The target is an AlpA family phage regulatory protein from Cupriavidus.

Target sequence, possibly a single domain: MQSPSTAYFDAHDLAVILKVTPAAVVRRSKRRPHTLPAPAPAPAHLGPRFPLRWRQADVDVWLTERASPHQDE

Starting antibody Fv, numbered sequentially along each chain: VH: EVQLLQSGAELVRPGALVKLSCKASGFTLTDIRVHWVKQRPEQGLEWFGWIAPEYGNTIYDPKFQGKASITADTSSNTAYLQLSSLTSEDTAVYYCAGAAWGRGGMGYWGQGTSVTVSS VL: DVLMTQTPLSLPVSLGDQASISCRSSQSFLLLIYNYFFEWYLQKPGQSPKLLIYKLSYRASGVPDRFSGSGSGTDFTLKISRVEAEDLGVYYCFQTGSYPFTFGGGTKLEIK

The two are predicted to dock like this:
């Protein structure tokens, strides 16, 4: 099985990549959305309460361009 | 078949070092986050760290820093747990568990490796 | 550490009964909408744990719909609408919001 190019990350994935808590990822996405990659939109039929997710490609581009230092725990 | 295959049981003396393996079969290790979970005899589950093999980042429970070292070798498709300075408190079954990127929860579990520290 | 307190410690049931297992966290995750950080696991005797519920209420692949998870804030519940023999074992809740991630102490589901 290959890693799909359209794979999504969730808050836990960003947490390990950014070395912060998963709770901090969600909190930061709400309070300081410009400090994270833009999340992928929720599927239309599941509505706005669908858990946050990010496209892997968008995260990889963001990491390459920004190399942000850790701001939160 | 998709599975995590763990190395065999270890019987060791106090103060020894042991390195346990967790091989991904039927999928690529970089498709998951790998968690490590300890279960002492007839007791509950205790999470103590995880690794993102694709990125190499690790995070530990502070109580296990210095005790546990979590690594991954993507070329051999294997995650590793090294336990050092073993004591009787380290006698337990150690599980590796995988959480696929973008999916919740530890959906894949190894069969566990029993480590017995005997004086 | 976030303490996860499960009740009851032991839950005797007859086959076909509804079962309800509670878990309370020492910290609230309400500020973190949708409670992404709550999971349930079953460990049958002699086996590895198996994921039942993730992100509070999503059933893992292959988990029957008689299992449902719910809750908010600090209070979380796993319900089994009709207990079958294959459901017996120890259930653990698990939080993934703060390090270290922590399991509850376990609830043993057993026959009366």
């Amino acid at each position: 099985m290959q890693s799909p190019s359209t794979a999504y990350f969730d808050a836990h994935d960003l947490a390990v990549i950014l070395k912060v808590t998963p709770a901090a990822v969600v909190r930061r996405s709400k309070r300081r959305p410009h400090t994270l990659p833009a999340p992928a939109p929720a599927p239309a039929h599941l509505g706005p309460r669908f858990p946050l997710r990010w496209r892997q490609a968008d995260v990889d581009v963001w990491l390459t361009e920004r190399a942000s230092p850790h701001q939160d725990e | 078949e998709v599975q995590l295959l763990q190395s065999g049981a270890e019987l060791v003396r106090p103060g020894a070092l042991v390195k346990l393996s967790c091989k991904a079969s039927g999928f690529t290790l970089t498709d998951i986050r790998v968690h490590w979970v300890k279960q002492r005899p007839e007791q509950g589950l205790e999470w103590f760290g995880w690794i993102a093999p694709e990125y190499g980042n690790t995070i530990y429970d502070p109580k296990f820093q210095g005790k546990a070292s979590i690594t991954a070798d993507t070329s051999s498709n294997t995650a590793y747990l090294q336990l050092s300075s073993l004591t009787s408190e380290d006698t337990a079954v150690y599980y590796c568990a995988g959480a696929a990127w973008g999916r919740g929860g530890m959906g894949y579990w190894g069969q566990g490796t029993s480590v017995t520290v005997s004086s | 550490d976030v303490l996860m307190t499960q009740t009851p410690l032991s839950l005797p049931v007859s086959l076909g009964d509804q079962a309800s297992i509670s878990c309370r966290s020492s910290q609230s995750f309400l500020l973190l909408i949708y409670n992404y950080f709550f999971e349930w696991y079953l460990q049958k005797p002699g086996q590895s744990p198996k994921l039942l519920i993730y992100k509070l209420s999503y059933r893992a692949s292959g988990v029957p719909d008689r299992f449902s998870g719910s809750g908010s804030g600090t209070d979380f519940t796993l319900k089994i609408s009709r207990v079958e023999a294959e459901d017996l074992g120890v259930y653990y809740c698990f939080q993934t919001g703060s390090y270290p991630f922590t399991f509850g102490g376990g609830t043993k589901l057993e026959i009366k």

The structures and effects described here all come from computational prediction, and none rests on a binding measurement.

## Round 1: H:Arg33 to Asp

Changing H:Arg33 to Asp in CDR-H1 is predicted to destabilize the complex severely. (H: and L: mark the antibody's heavy and light chains; unprefixed residues are the target's.) The arginine forms a salt bridge with Asp13 and lies against His12 and Val16 on the same helix. The variant has no reliable docking position, probably because a short acid cannot replace that reach and brings negative charge toward Asp13.

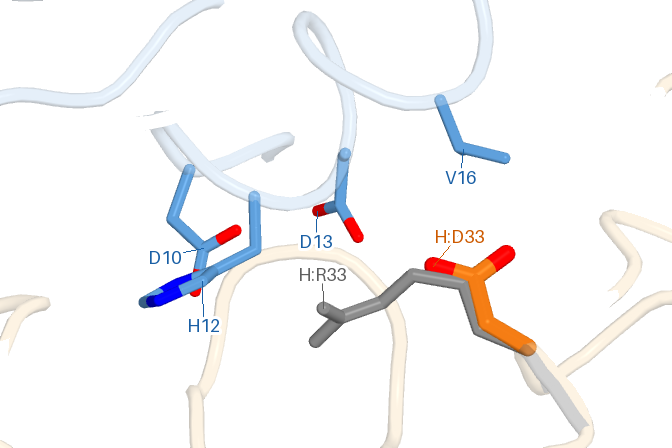
H:Arg33 to Asp, overlaid on the parent's pose near Asp10, His12, Asp13 and Val16, with the old side chain gray, the new one orange and target residues blue. Dashes in these pictures mark polar contacts in a single prediction; a bond that most other predictions lack is treated as absent in the text.

## Round 2: L:Tyr36 to Lys

With L:Tyr36 to Lys in CDR-L1, predicted binding stays about level. The tyrosine rests on Val26, Pro51 and Leu52 and hydrogen-bonds to the Leu52 backbone. Lysine makes no lasting contact, and L:Lys55 and L:Tyr58 also let go of Pro51. Since so much can disappear without a clear cost, this patch seems peripheral. The parent sequence keeps its tyrosine.

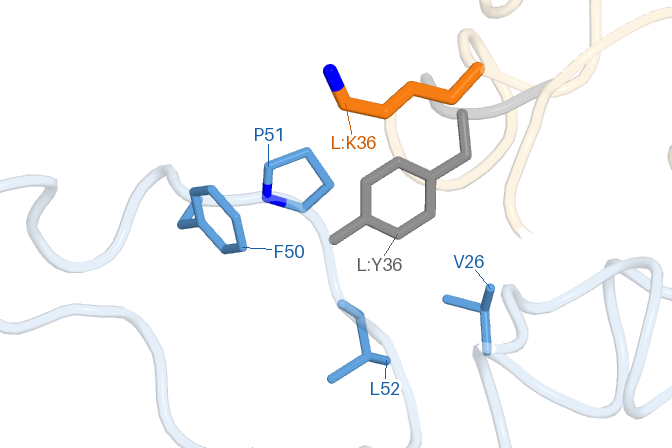
L:Tyr36 to Lys beside Val26, Phe50, Pro51 and Leu52.

## Round 3: L:Ile33 to Leu

L:Ile33 to Leu, also in CDR-L1, is predicted to bind about as well as the parent sequence. Isoleucine has no consistent partner on the target, whereas leucine reaches Val26. Meanwhile L:Thr96 stops packing against His12. The new hydrophobic contact brings no net benefit, and the edit is not carried forward.

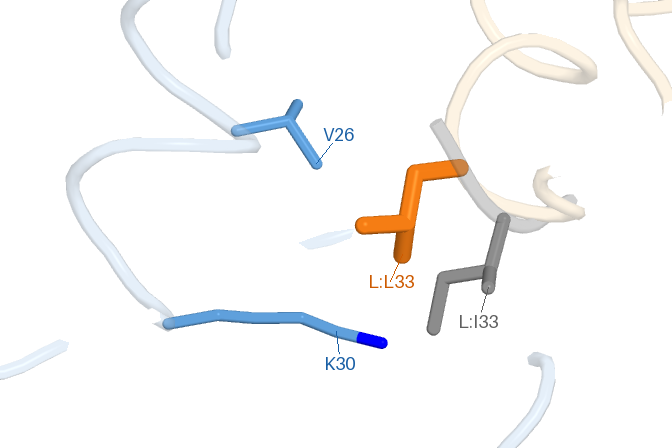
L:Ile33 to Leu with Val26 and Lys30.

## Round 4: H:Glu54 to Leu

In CDR-H2, H:Glu54 to Leu yields a predicted gain. Neither side chain holds a contact with the target, and the only changes elsewhere are losses of packing: H:Arg33 with His12, H:Trp101 with Ile17, and L:Tyr36 with Leu52. The contacts therefore do not explain the result. Removing a charge may alter how the loop settles, but that is conjecture. H:Leu54 enters the parent sequence.

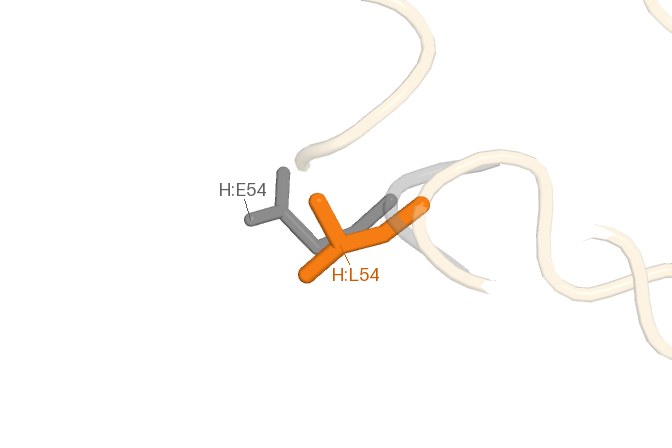
H:Glu54 to Leu, with no target residue near enough to be drawn.

## Round 5: H:Ala52 to Asn

H:Ala52 to Asn, in the same loop, is predicted to diminish binding sharply. The alanine's methyl group sits against Val16, and with asparagine the antibody finds no dependable placement. A larger, polar amide likely fits poorly against this nonpolar spot on the helix, though size and polarity cannot be separated here. Alanine stays.

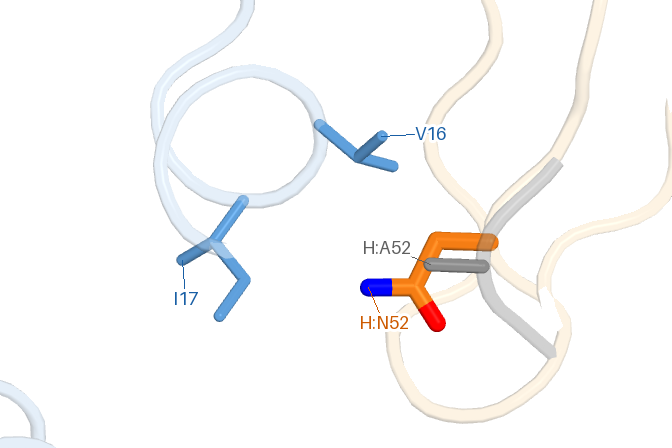
H:Ala52 to Asn next to Val16 and Ile17.

## Round 6: H:Arg33 to Ile

A large predicted loss follows from H:Arg33 to Ile. Arginine supplies the salt bridge to Asp13 and packing against Asp13 and Val16. With isoleucine the antibody docks differently, and the new side chain meets the target's Pro33 instead. Isoleucine adds no negative charge, so repulsion is not needed for a loss at this position; the long, positive side chain itself appears to matter. The edit is dropped.

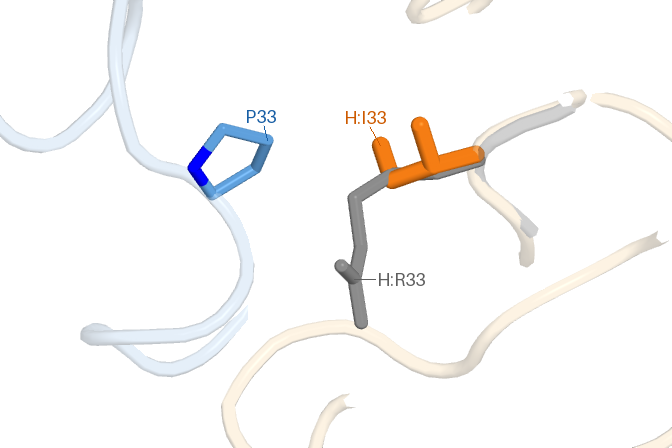
H:Arg33 to Ile near the target's Pro33, with the parent antibody overlaid on the new pose.

## Round 7: H:Ala100 to Ser

The CDR-H3 edit H:Ala100 to Ser is predicted to leave stability essentially unchanged. In the current parent sequence, alanine touches Pro4 near the target's N-terminus. Serine keeps no regular contact, while L:Tyr36 recovers its packing and backbone hydrogen bond with Leu52. Either small residue seems acceptable, and the Pro4 contact looks dispensable. The parent sequence is unchanged.

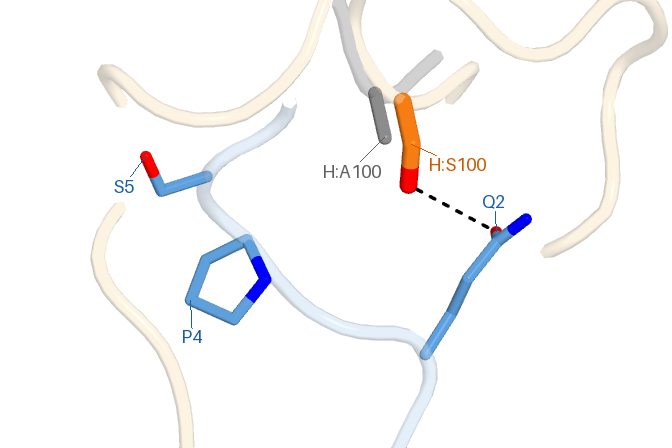
H:Ala100 to Ser with Gln2, Pro4 and Ser5.

## Round 8: L:Tyr99 to Asn

The variant carrying L:Tyr99 to Asn in CDR-L3 is predicted to bind far worse. Tyrosine lies across Val20, Thr21 and Pro22, where a loop runs into a helix, and hydrogen-bonds to the Val20 backbone. Asparagine only grazes Thr21. L:Lys55 also loses packing with Asp10 and Pro51, as does L:Thr96 with His12, although H:Trp101 regains Ile17. Asparagine can form hydrogen bonds but presumably lacks the length and flat surface needed here, so tyrosine is retained.

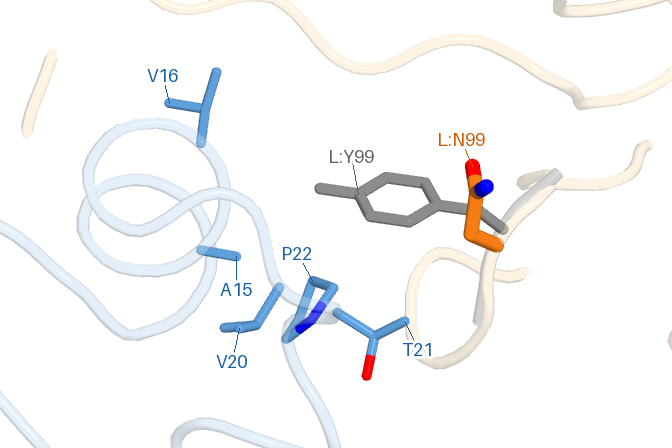
L:Tyr99 to Asn among Ala15, Val16, Val20, Thr21 and Pro22.

## Round 9: L:Gly97 to Asp

L:Gly97 to Asp, nearby in CDR-L3, is predicted to destabilize the complex. Both residues make the same backbone-to-backbone hydrogen bond with Ala23, so the local contact survives. What disappears is the backbone bond between H:Gly102 and Tyr8. The added side chain may shift the antibody enough to disturb the heavy chain, though the link is uncertain. Glycine remains.

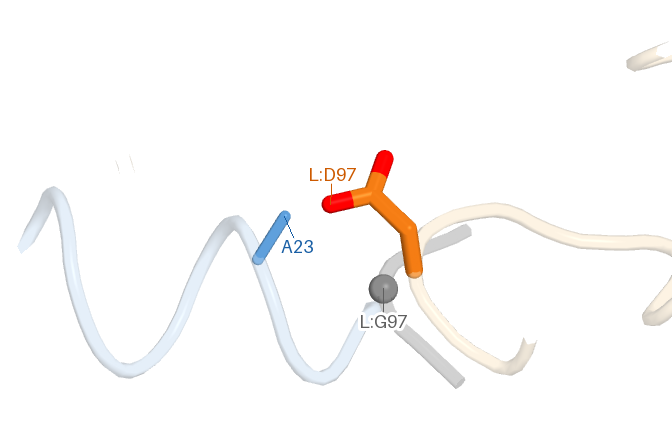
L:Gly97 to Asp beside Ala23.

## Round 10: H:Tyr55 to Phe

H:Tyr55 to Phe in CDR-H2 brings neither a predicted gain nor a predicted loss. Phenylalanine rests against Ile17 as tyrosine does, and no other contact changes. This suggests that the ring does the work against the hydrophobic side chain and the hydroxyl adds little. With no advantage to the edit, the parent sequence keeps tyrosine.

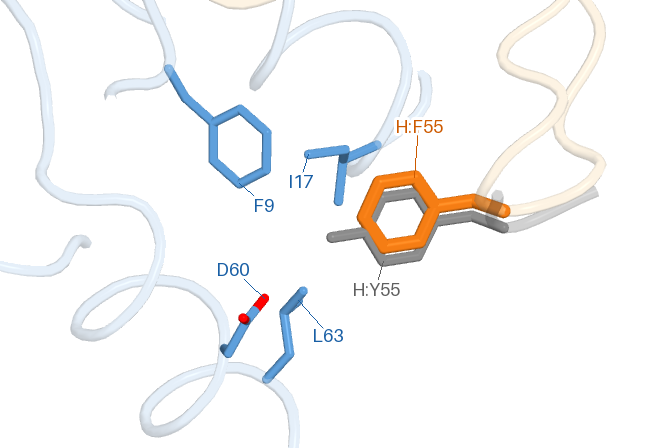
H:Tyr55 to Phe with Phe9, Ile17, Asp60 and Leu63.

## Round 11: H:Gly102 to Tyr

Changing H:Gly102 to Tyr in CDR-H3 is predicted to diminish binding greatly. Glycine uses its backbone to hydrogen-bond with the Tyr8 backbone and with Asp13, which brings the loop close to the start of the target's helix. The tyrosine variant cannot be placed with confidence. There is probably no room for a ring at such close range, and the edit is set aside.

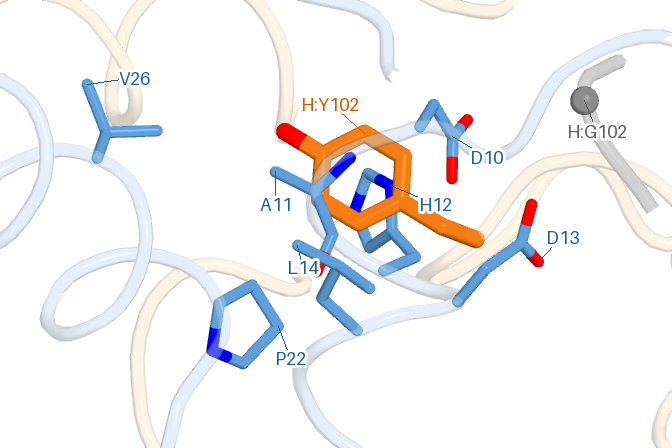
H:Gly102 to Tyr, overlaid on the parent's pose among Asp10, Ala11, His12, Asp13, Leu14, Pro22 and Val26.

## Round 12: H:Tyr55 to Gln

H:Tyr55 to Gln produces a steep predicted loss. The parent's ring covers Ile17, while the glutamine variant settles into no credible binding mode. Taken with the tolerated phenylalanine, this points to a need for a broad hydrophobic surface, which a flexible, polar amide supplies poorly. Glutamine is not adopted.

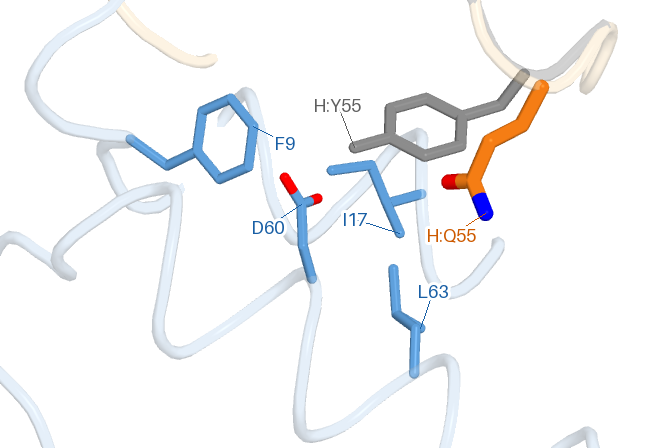
H:Tyr55 to Gln, overlaid on the parent's pose near Phe9, Ile17, Asp60 and Leu63.

## Round 13: H:Gly104 to Leu

H:Gly104 to Leu in CDR-H3 is predicted to destabilize the complex markedly. Glycine just brushes Asp10, whereas leucine presses against His12, and H:Tyr55 picks up Phe9. However, H:Gly102 loses its backbone bond to Tyr8, and L:Lys55 loses both its packing and its salt bridge with Asp10. The extra bulk seems to displace polar contacts worth more than the new packing. The parent sequence keeps glycine.

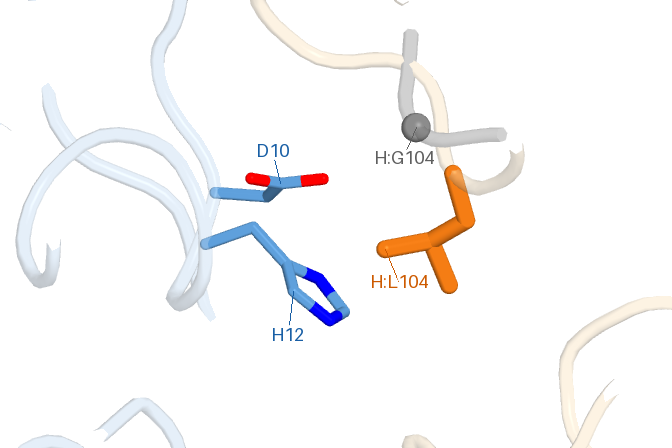
H:Gly104 to Leu next to Asp10 and His12.

## Round 14: L:Phe101 to Glu

With L:Phe101 to Glu in CDR-L3, the antibody is predicted to bind much worse. Phenylalanine meets Pro22, a favorable pairing of an aromatic ring with a proline ring. Glutamate leaves the complex without a trustworthy arrangement, plausibly because it removes that packing and puts a charge where it would be hard to solvate. The edit goes no further.

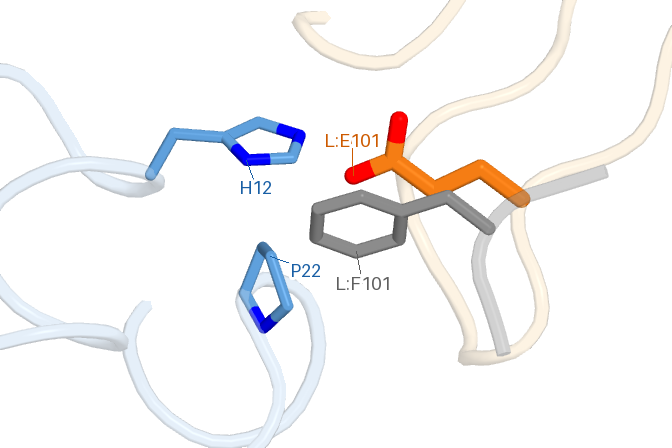
L:Phe101 to Glu with His12 and Pro22.

## Round 15: H:Gly102 to Ala

H:Gly102 to Ala is predicted to diminish binding drastically. Glycine's backbone bonds to Tyr8 and Asp13 give way, as with tyrosine, to a complex with no well-defined pose. Since a single methyl group is enough, the problem goes beyond large side chains. The site may have no spare room at all, or the loop may need backbone angles that favor glycine. Glycine is kept.

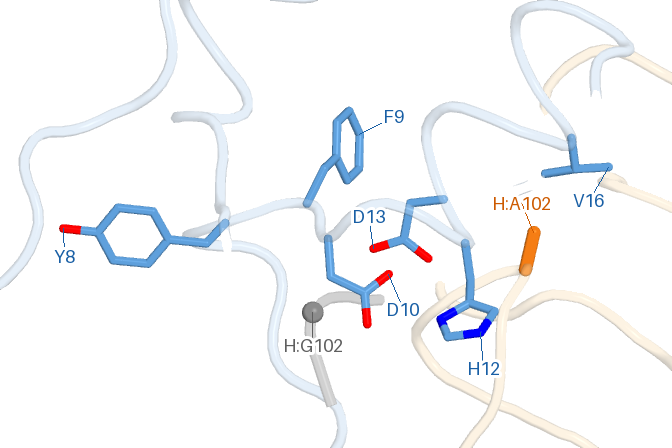
H:Gly102 to Ala, overlaid on the parent's pose among Tyr8, Phe9, Asp10, His12, Asp13 and Val16.

## Round 16: L:Ile33 to Asp

L:Ile33 to Asp is predicted to boost binding. In the current parent sequence, this CDR-L1 isoleucine leans on Lys30. Aspartate makes only glancing contact with that lysine, and H:Asn57 gains packing against Val16. An acid may suit the positive surroundings better than isoleucine or the leucine tried earlier, but no salt bridge appears, so the explanation is tentative. L:Asp33 joins H:Leu54 in the parent sequence.

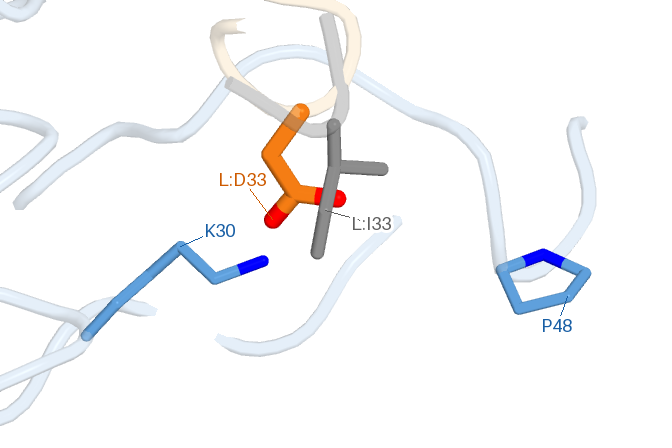
L:Ile33 to Asp near Lys30 and Pro48.

## Round 17: H:Arg33 to Asp

Repeated on the updated parent sequence, H:Arg33 to Asp gives a clear predicted loss, though a smaller one than in round 1. This time the antibody docks, with aspartate close to the like-charged Asp13 in place of arginine's salt bridge and packing. H:Asn57 loses its packing and backbone hydrogen bond with Val16, and H:Trp101 also leaves Val16; they gain contacts with Ile17 and Gln56, respectively. The lost charge pairing probably loosens the hold on this helix, and arginine stays.

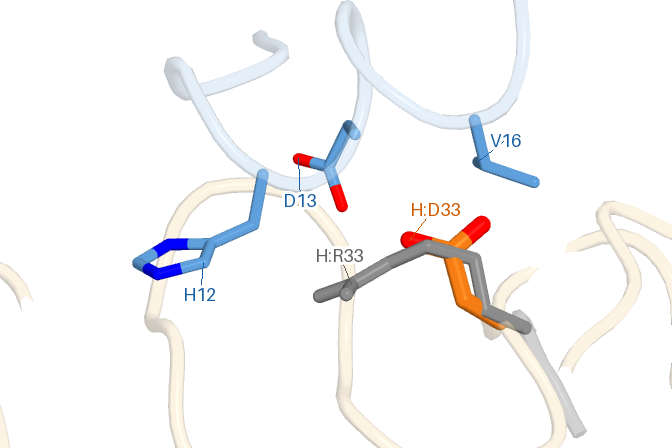
H:Arg33 to Asp with His12, Asp13 and Val16.

## The resulting design

The best design carries H:Glu54 to Leu and L:Ile33 to Asp. It is predicted to bind far better than the starting antibody, with moderate confidence in the modelled interface.

Its sequence: VH: EVQLLQSGAELVRPGALVKLSCKASGFTLTDIRVHWVKQRPEQGLEWFGWIAPLYGNTIYDPKFQGKASITADTSSNTAYLQLSSLTSEDTAVYYCAGAAWGRGGMGYWGQGTSVTVSS VL: DVLMTQTPLSLPVSLGDQASISCRSSQSFLLLDYNYFFEWYLQKPGQSPKLLIYKLSYRASGVPDRFSGSGSGTDFTLKISRVEAEDLGVYYCFQTGSYPFTFGGGTKLEIK

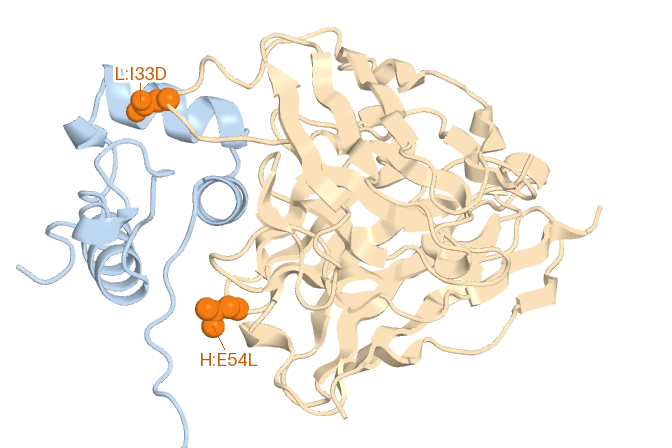
The whole final complex, with the target pale blue, the antibody pale orange and side chains that differ from the start as orange spheres.

## What the target wants

The predictions favor a binder centered on the helix running through His12, Asp13, Val16 and Ile17. Asp13 wants a long, positive partner, supplied by H:Arg33. Val16 and Ile17 suit nonpolar surfaces: a small one at H:Ala52 and an aromatic ring, tyrosine or phenylalanine, at H:55. H:Trp50, H:Asn57 and H:Trp101 also engage this helix, though none was edited.

Around Tyr8 and Asp10, the predictions favor close backbone approach, with glycine at H:102 and H:104 and the L:Lys55 salt bridge intact. The stretch from Val20 to Ala23 suits aromatic residues at L:Tyr99 and L:Phe101, with glycine preferred over aspartate at L:97.

The edits to avoid add side chains at these glycines, replace the core rings or H:Ala52 with polar groups, or remove the positive charge facing Asp13. Contacts with Pro4, Pro51 and Leu52 appear optional. Both predicted gains, leucine at H:54 and aspartate at L:33, come from residues with little or no target contact, which favors preserving the core and exploring its edges.